# Design review: a nanobody against a RelE/StbE family toxin

This site asks a binder to cover hydrophobic side chains that lie among aspartates and glutamates on a mostly helical surface. Covering the nonpolar patches can strip water from nearby carboxylates, which then need polar partners. The target is an addiction module toxin of the RelE/StbE family from Pseudomonadota, and the binder is a nanobody. All structures and contacts here are modeled, and every binding outcome is a prediction drawn from those models.

Target sequence: MIVVWLQDALDDLDRNIDYIAERNPSAAVDQDELITDQVSAHANFPEMGRTGRMKTTRELVIQGTAFIAVYRVKKRYKIVEVIRLLHGNQQWP

Starting nanobody: QVQLVESGGGLVQAGGSLRLSCAASGSVSYIKLMGWYRQAPGKQRDFLAVITRNGVASYADSVKGRFTISRDNAKNTAYLQMNSLKVEDTAVYYCAARLLLYGGRTYWGQGTQVTVSS

This is the structural model for those sequences.
């Protein structure tokens, strides 16, 4: 399946990477790799994420990070749609 | 296809300055991070600096205060201003970019030689 990042998820990614980079530049690169590699790999098995907090969503815990990707599977279009990238303590919705 | 091309390398005397550029071209839609690395002969590639899409710059301790990374998102270009150059800065300098598309892949330039003479 193809991964599509919604604007809110892109904004989440950018904000989280900025925060990490201010504190540890090599960690920003490492965390970006973990997030994007695991989301891309997950698109091959999108039903293996847990049921999400919101109707029709699923959640992928990004191993080695504090982040959770909230996504929907659009099977008709063969798309995994990333809606948000949350910090594990972040309230959402 | 994405290509990174470095420029601005050359020979400079110790204490001098150089400005490197790295232009990304091709199917470039969203560059999350741009960075600079260097590799001296017989050594591993060393991290120097990274800059986020929003312009947050961060540096390896070895170059803090001497090097400045910047980027122009409209041109898909990163820059490395190198001041107070030392002979120990002699290396091939590589640009790297992490794109959102293509599985979050890191792309590398071919490198540009910087030689600092005493």
């Amino acid at each position: 399946m193809i991964v599509v990042w919604l604007q809110d998820a892109l904004d989440d990614l950018d904000r989280n990477i900025d925060y990490i980079a201010e504190r540890n530049p090599s960690a920003a690169v490492d965390q970006d790799e973990l997030i994007t590699d695991q989301v891309s790999a997950h698109a091959n098995f999108p039903e293996m994420g847990r049921t999400g907090r919101m109707k029709t969503t699923r959640e992928l815990v990004i191993q080695g990070t504090a982040f959770i990707a909230v996504y929907r599977v659009k099977k008709r279009y063969k798309i995994v749609e990333v809606i948000r990238l949350l910090h594990g303590n972040q309230q959402w919705p | 296809q994405v290509q990174l091309v470095e420029s601005g390398g050359g020979l400079v005397q110790a204490g001098g300055s150089l400005r490197l550029s790295c232009a990304a071209s091709g199917s470039v839609s969203y560059i999350k991070l741009m960075g600079w690395y260097r590799q001296a002969p017989g050594k591993q590639r060393d991290f120097l600096a990274v800059i986020t899409r929003n312009g947050v710059a961060s540096y390896a301790d070895s170059v803090k205060g001497r090097f400045t990374i910047s980027r122009d998102n409209a041109k898909n270009t990163a820059y490395l201003q190198m001041n107070s150059l030392k002979v120990e800065d002699t290396a091939v300098y590589y640009c790297a970019a992490r794109l959102l598309l293509y599985g979050g892949r890191t792309y590398w330039g071919q490198g540009t030689q910087v030689t600092v003479s005493s």

At the start, the binder's CDR1 residues Tyr30, Lys32 and Leu33 span target Leu10, Leu13, Ile17, Val29 and Asp32. In CDR2, Thr52 and Asn54 hydrogen-bond to target Asp18, while Val50, Ser58 and framework Phe47 gather around target Pro25. In CDR3, Arg98 pairs with target Asp32, and Leu100 rests on target Trp5 and Leu10. All mutations are in the binder, and each mutant is built on the best design so far and compared with it.

## 1. Ser58Arg

Ser58Arg is expected to reduce affinity sharply. The CDR2 serine hydrogen-bonds to the backbone of target Ala21 and lies against Pro25. With arginine, the model finds no reliable placement for the binder. A positive charge might seem to suit an acidic target, but this long side chain probably lacks room.

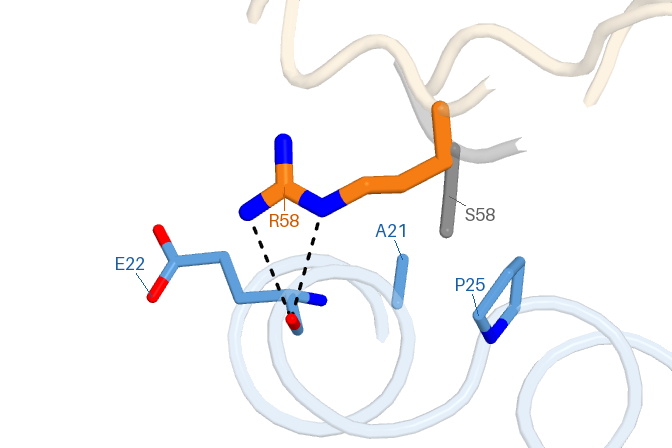
Ser58Arg near target Ala21, Glu22 and Pro25, with the old side chain in gray, the new one in orange and target residues in blue. Only one of the repeated predictions is pictured each time, with dashes for its possible hydrogen bonds; the description keeps to bonds found in a majority of the models.

## 2. Ser58Glu

Ser58Glu also gives a large predicted loss, and again the complex cannot be modeled with confidence. Since opposite charges fare alike, the likely trouble is bulk, or the burial of any charge beside target Ala21 and Pro25.

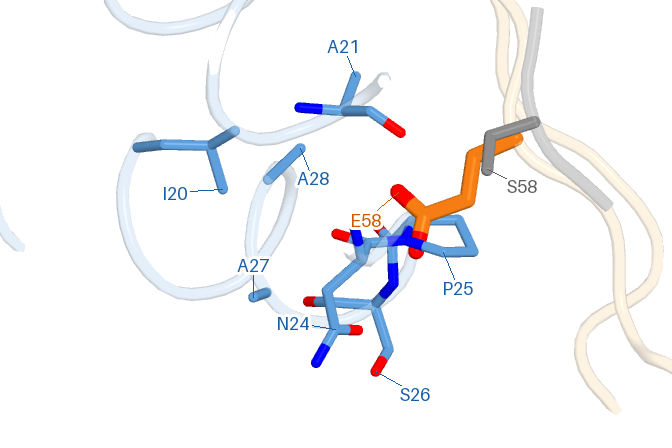
Ser58Glu laid onto the earlier design's pose, near target Ala21, Asn24, Pro25 and Ala28.

## 3. Ser58Gly

Ser58Gly is a better predicted binder and becomes the best design so far. Glycine gives up the hydrogen bond and only grazes target Ala21 and Pro25, while binder Phe47 gains contact with target Ser26. Removing the side chain may let this face of the nanobody settle more comfortably against the helix.

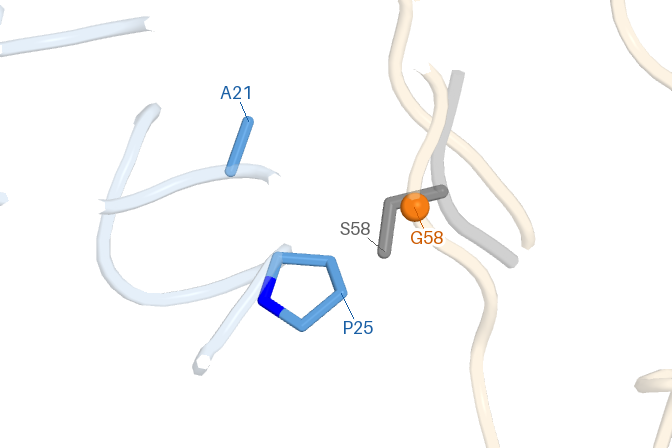
Ser58Gly beside target Ala21 and Pro25.

## 4. Gly58Trp

With Gly58Trp, predicted affinity falls steeply, so glycine stays. The indole reaches target Ala21, Pro25 and Ala28, but binder Phe47 loses target Pro25, and binder Leu33 loses target Ile17 and Asp32. The ring seems to make its contacts by displacing others. Because it is uncharged, size becomes the simplest explanation for the results at this position.

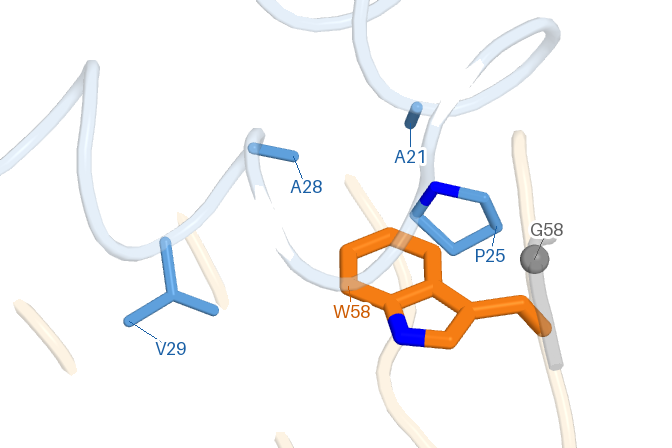
Gly58Trp with target Ala21, Pro25, Ala28 and Val29.

## 5. Tyr30Arg/Gly103Leu

Tyr30Arg/Gly103Leu leaves predicted affinity about the same and is not kept. In CDR1, Tyr30 lies on target Leu10 and hydrogen-bonds to Asp14, whereas arginine finds no lasting partner. In CDR3, Leu103 remains at the fringe, near target Asp37. Binder Val50 gains contact with target Ala21 and Ala28, which may help offset the lost tyrosine contacts.

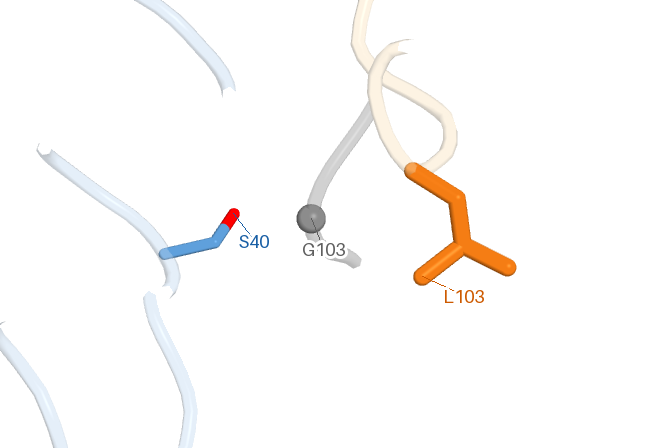
Gly103Leu near target Ser40.

## 6. Thr52Asp/Tyr102Phe

Thr52Asp/Tyr102Phe is expected to be a much weaker binder and is set aside. No dependable bound arrangement emerges. Binder Thr52 normally sits against target Ile17 and hydrogen-bonds to Asp18, so aspartate would put one carboxylate beside another. Repulsion is a plausible cause, given that Tyr102 in CDR3 has no stable contact to lose, but the mutations are not tested separately.

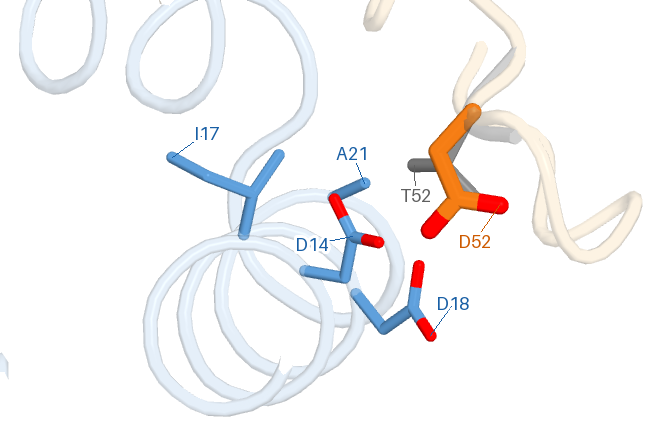
Thr52Asp laid onto the earlier design's pose, with target Asp14, Ile17, Asp18 and Ala21.

## 7. Lys32Thr/Tyr59Glu

Lys32Thr/Tyr59Glu is expected to enhance affinity, and both mutations carry forward. Binder Lys32 contacts target Leu13 and forms a salt bridge with target Asp32; threonine instead hydrogen-bonds to that aspartate. Binder Leu100 moves from target Leu10 to Leu13 and Thr36, perhaps using space the lysine vacates, and binder Arg98 adds a salt bridge to target Asp37. CDR2 position 59 only skims target Pro25 before and after, though the gain can be assigned only to the pair.

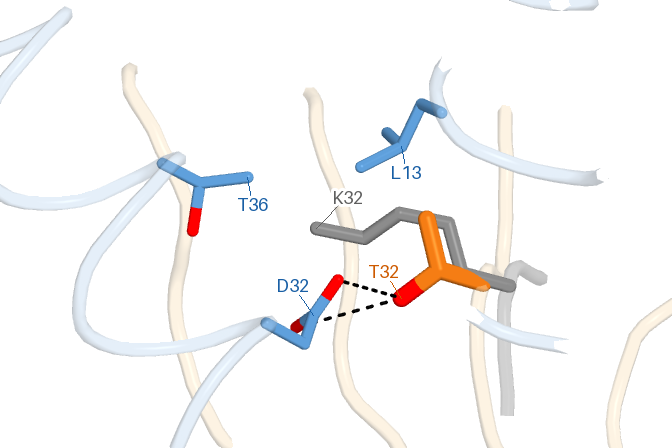
Lys32Thr with target Leu13, Asp32 and Thr36.

## 8. Tyr102Leu

Predicted affinity holds steady with Tyr102Leu, and tyrosine is retained. The CDR3 tyrosine hardly meets target Ser40, while leucine rests against target Ile2. Meanwhile binder Leu100 loses target Leu13, so the loop appears to trade one hydrophobic contact for another.

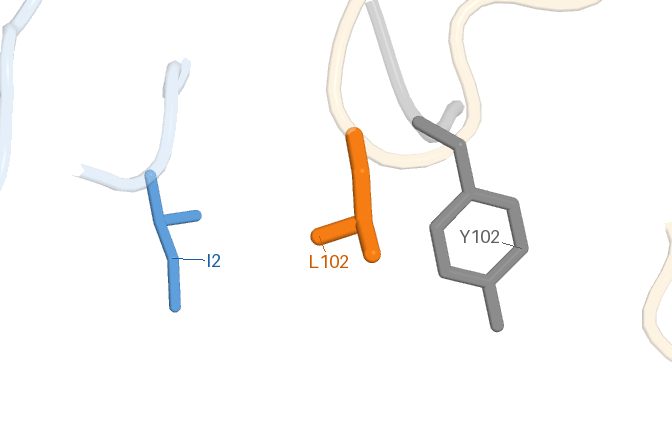
Tyr102Leu beside target Ile2.

## 9. Arg53Ser/Gly104Leu

Arg53Ser/Gly104Leu is a far poorer predicted binder and is dropped. In CDR2, the salt bridge from Arg53 to target Asp14 becomes a serine hydrogen bond. In CDR3, leucine presses on target Thr36, which glycine only brushes. Binder Tyr30, Thr32 and Thr52 lose contacts with target Leu10, Asp32 and Ile17, respectively. Added bulk may shift the binder, and the lost charge pair may also matter.

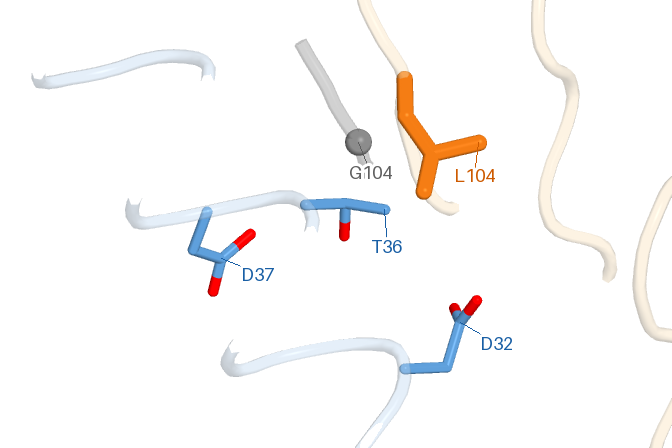
Gly104Leu with target Asp32, Thr36 and Asp37.

## 10. Leu100Thr/Thr106Ser

Leu100Thr/Thr106Ser makes little difference to predicted affinity and is not adopted. Binder Leu100 covers target Trp5, Leu13 and Thr36, while threonine covers Trp5, Leu10 and Leu13. Binder position 106 stays marginal beside target Glu33. A new backbone-to-backbone hydrogen bond joins binder Leu101 to target Trp5, possibly balancing the bond lost between binder Thr32 and target Asp32.

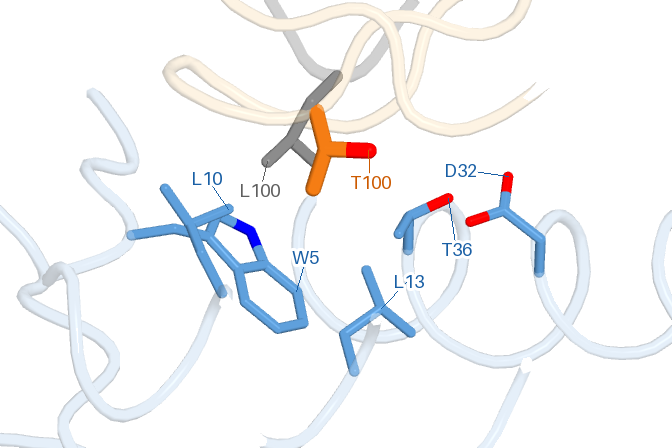
Leu100Thr among target Trp5, Leu10, Leu13, Asp32 and Thr36.

## 11. Leu33Arg/Arg53Phe

Leu33Arg/Arg53Phe brings a predicted loss, and neither mutation is kept. Binder Arg33 forms salt bridges with target Asp32 and Glu33 but lacks leucine's contact with Ile17. Binder Arg98 loses its own bridge to target Asp32, suggesting that the arginines compete. Phenylalanine at binder position 53 also forfeits the bridge to target Asp14. The new charge pairs thus come with losses elsewhere.

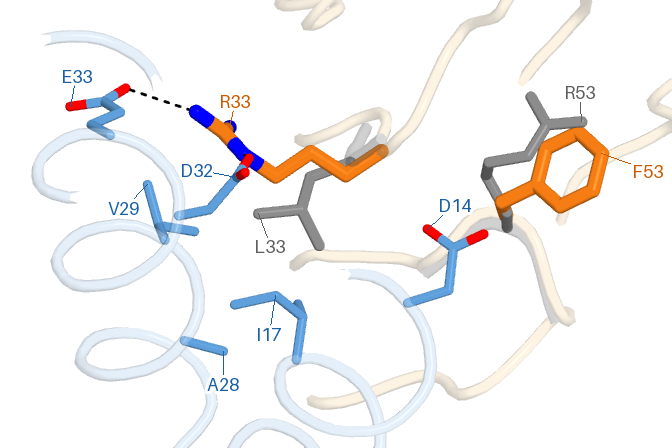
Leu33Arg and Arg53Phe with target Asp14, Ile17, Val29, Asp32 and Glu33.

## 12. Leu100Arg

Leu100Arg is expected to reduce affinity, so leucine remains. Arginine keeps contact with target Leu13 and Thr36 and forms salt bridges to Asp14 and Asp32, but it leaves Trp5. Binder Tyr30 and Thr32 lose their hydrogen bonds to those same aspartates. The arginine apparently takes over acids that already have partners, while bringing charge into a hydrophobic patch.

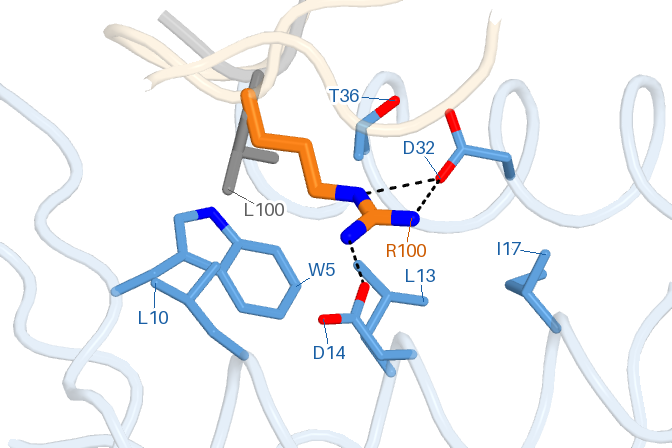
Leu100Arg with target Trp5, Leu13, Asp14, Asp32 and Thr36.

## 13. Val56Ser/Leu100Ala

Predicted affinity falls with Val56Ser/Leu100Ala, and the pair is discarded. In CDR2, Val56 lies across target Asp18, Ala21 and Glu22; serine adds a hydrogen bond to Asp18 but loses Ala21. Binder Ala100 still touches target Trp5 and hydrogen-bonds to it through the backbone, yet no longer reaches Leu13 or Thr36. Reduced nonpolar coverage at either position could outweigh the new bonds.

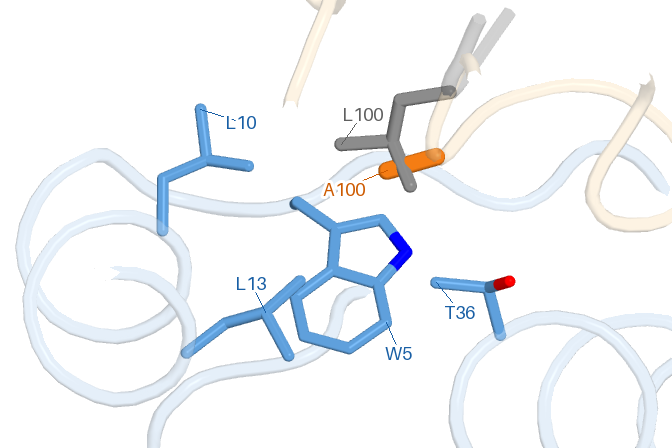
Leu100Ala with target Trp5, Leu10, Leu13 and Thr36.

## 14. Arg98Gln

Arg98Gln is expected to bind about as well as the best design so far, which keeps its arginine. Salt bridges to target Asp32 and Asp37 give way to hydrogen bonds with Asp32 and the backbone of Val29. Binder Thr106 also gains a hydrogen bond to target Glu33. Neutral donors seem able to stand in for a positive charge at this acidic cluster.

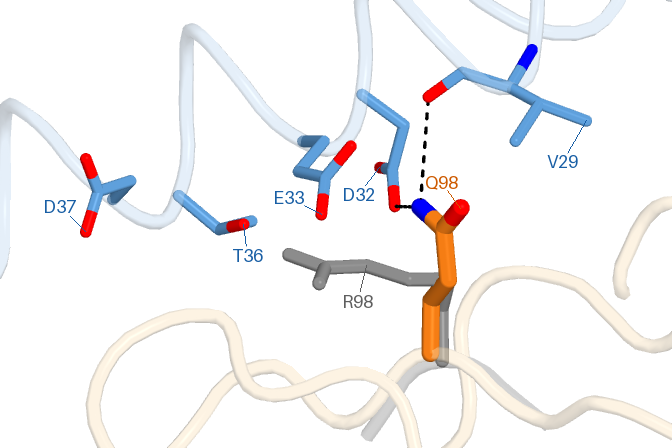
Arg98Gln with target Val29, Asp32, Glu33, Thr36 and Asp37.

## 15. Tyr102Gly/Thr106Pro

Tyr102Gly/Thr106Pro yields a predicted gain and becomes the best design so far. The old CDR3 residues only graze target Ser40 and Glu33, and neither replacement makes a persistent contact, so their own contacts do not explain the result. Glycine's freedom to turn and proline's rigidity may reshape the loop. Binder Arg98 now meets target Val29 and pairs with Glu33, and binder Leu100 regains target Leu10, although binder Arg53 loses its bridge to target Asp14.

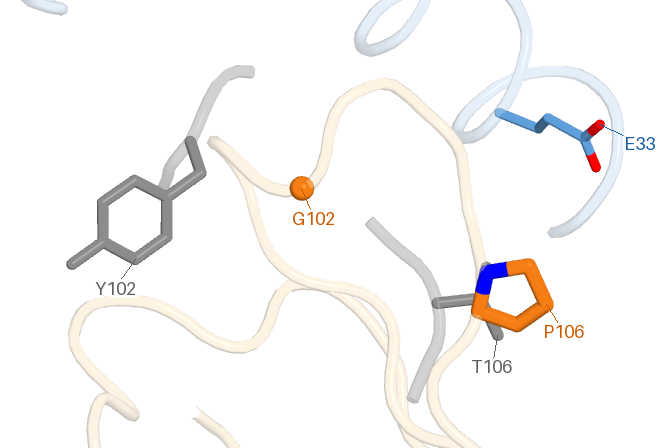
Tyr102Gly and Thr106Pro shown with target Glu33.

## 16. Tyr30Ala/Leu33Tyr

A large predicted loss follows Tyr30Ala/Leu33Tyr, and both original residues stay. Alanine removes the contacts that binder Tyr30 makes with target Leu10 and Asp14. Binder Tyr33 keeps target Val29 and Asp32 and adds a hydrogen bond to Glu33, but binder Thr52 and Val56 lose target Ile17 and Ala21. The larger ring may hold CDR2 away from the helix. Since mutant 5 tolerates losing Tyr30, crowding is a reasonable suspicion, though unproven.

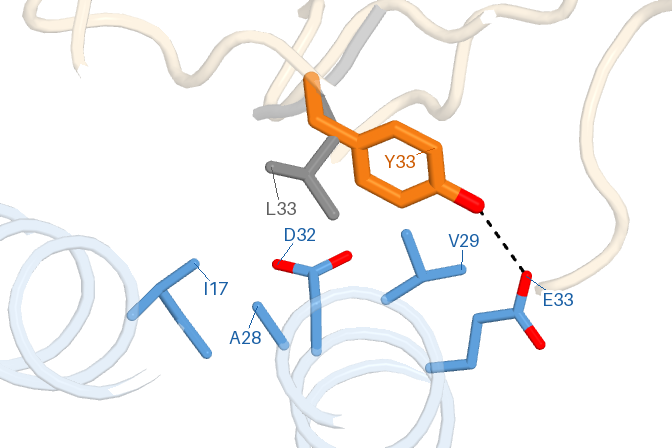
Leu33Tyr with target Ile17, Ala28, Val29, Asp32 and Glu33.

## 17. Arg53Phe/Glu59Tyr

Arg53Phe/Glu59Tyr leaves predicted affinity essentially unchanged and is not carried forward. Before and after, binder position 53 makes only glancing contact with target Asp14, as position 59 does with target Pro25. Arg53 has no salt bridge to lose in this background, which may explain the tolerance. The result also hints that Glu59 is dispensable.

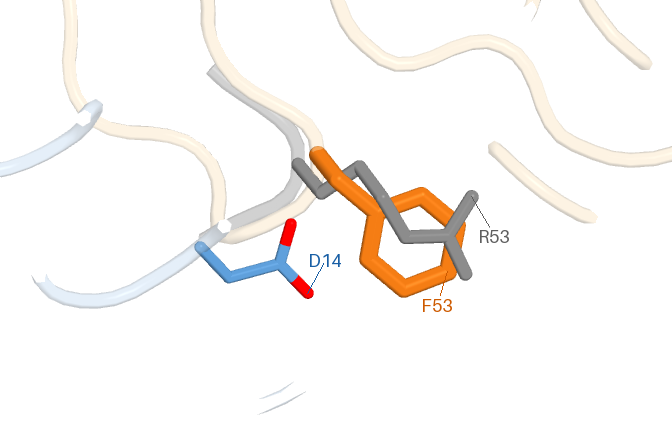
Arg53Phe beside target Asp14.

## The resulting design

The best design overall is mutant 15, which carries Lys32Thr/Ser58Gly/Tyr59Glu/Tyr102Gly/Thr106Pro. It is expected to be a much stronger binder than the starting nanobody, and its interface is modeled with confidence.

Final sequence: QVQLVESGGGLVQAGGSLRLSCAASGSVSYITLMGWYRQAPGKQRDFLAVITRNGVAGEADSVKGRFTISRDNAKNTAYLQMNSLKVEDTAVYYCAARLLLGGGRPYWGQGTQVTVSS

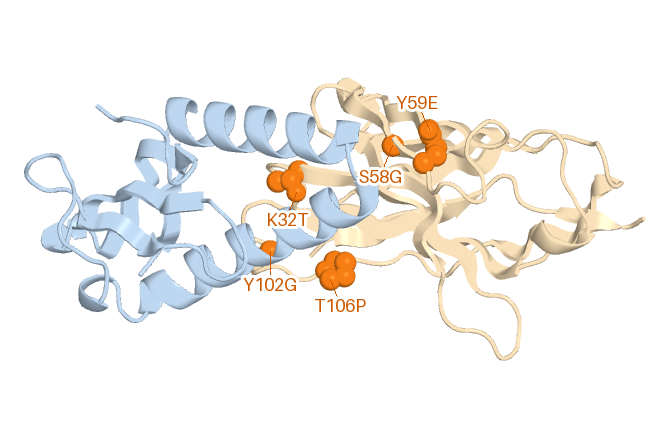
The whole final complex, with the target in pale blue, the binder in pale orange and side chains that differ from the start as orange spheres.

## What this target wants from a binder

The predictions favor moderately sized nonpolar side chains over the hydrophobic patches: binder Leu100 on target Trp5 and Leu10, binder Leu33 on target Val29, and binder Val56 on target Ala21. Threonine appears tolerable at position 100, while the arginine and alanine mutants fare worse. Binder Phe47 and Val50 cover target Pro25, and nearby position 58 does best as glycine.

For the acids, the models favor well-placed hydrogen-bond donors: binder Tyr30 for target Asp14, binder Thr52 and Asn54 for target Asp18, and binder Thr32 for target Asp32. Binder position 98 accepts arginine or glutamine. Elsewhere in CDR3, Gly102 and Pro106 are favored together, and Gly104 hydrogen-bonds to target Thr36 through its backbone.

The predictions argue against bulk at binder position 58 and arginine at 100. Less certainly, because the mutations come in pairs, they also disfavor larger residues at 33 and 104 and an acid at 52. On this acidic surface, a new salt bridge is not expected to help when it displaces an existing partner or costs hydrophobic contact.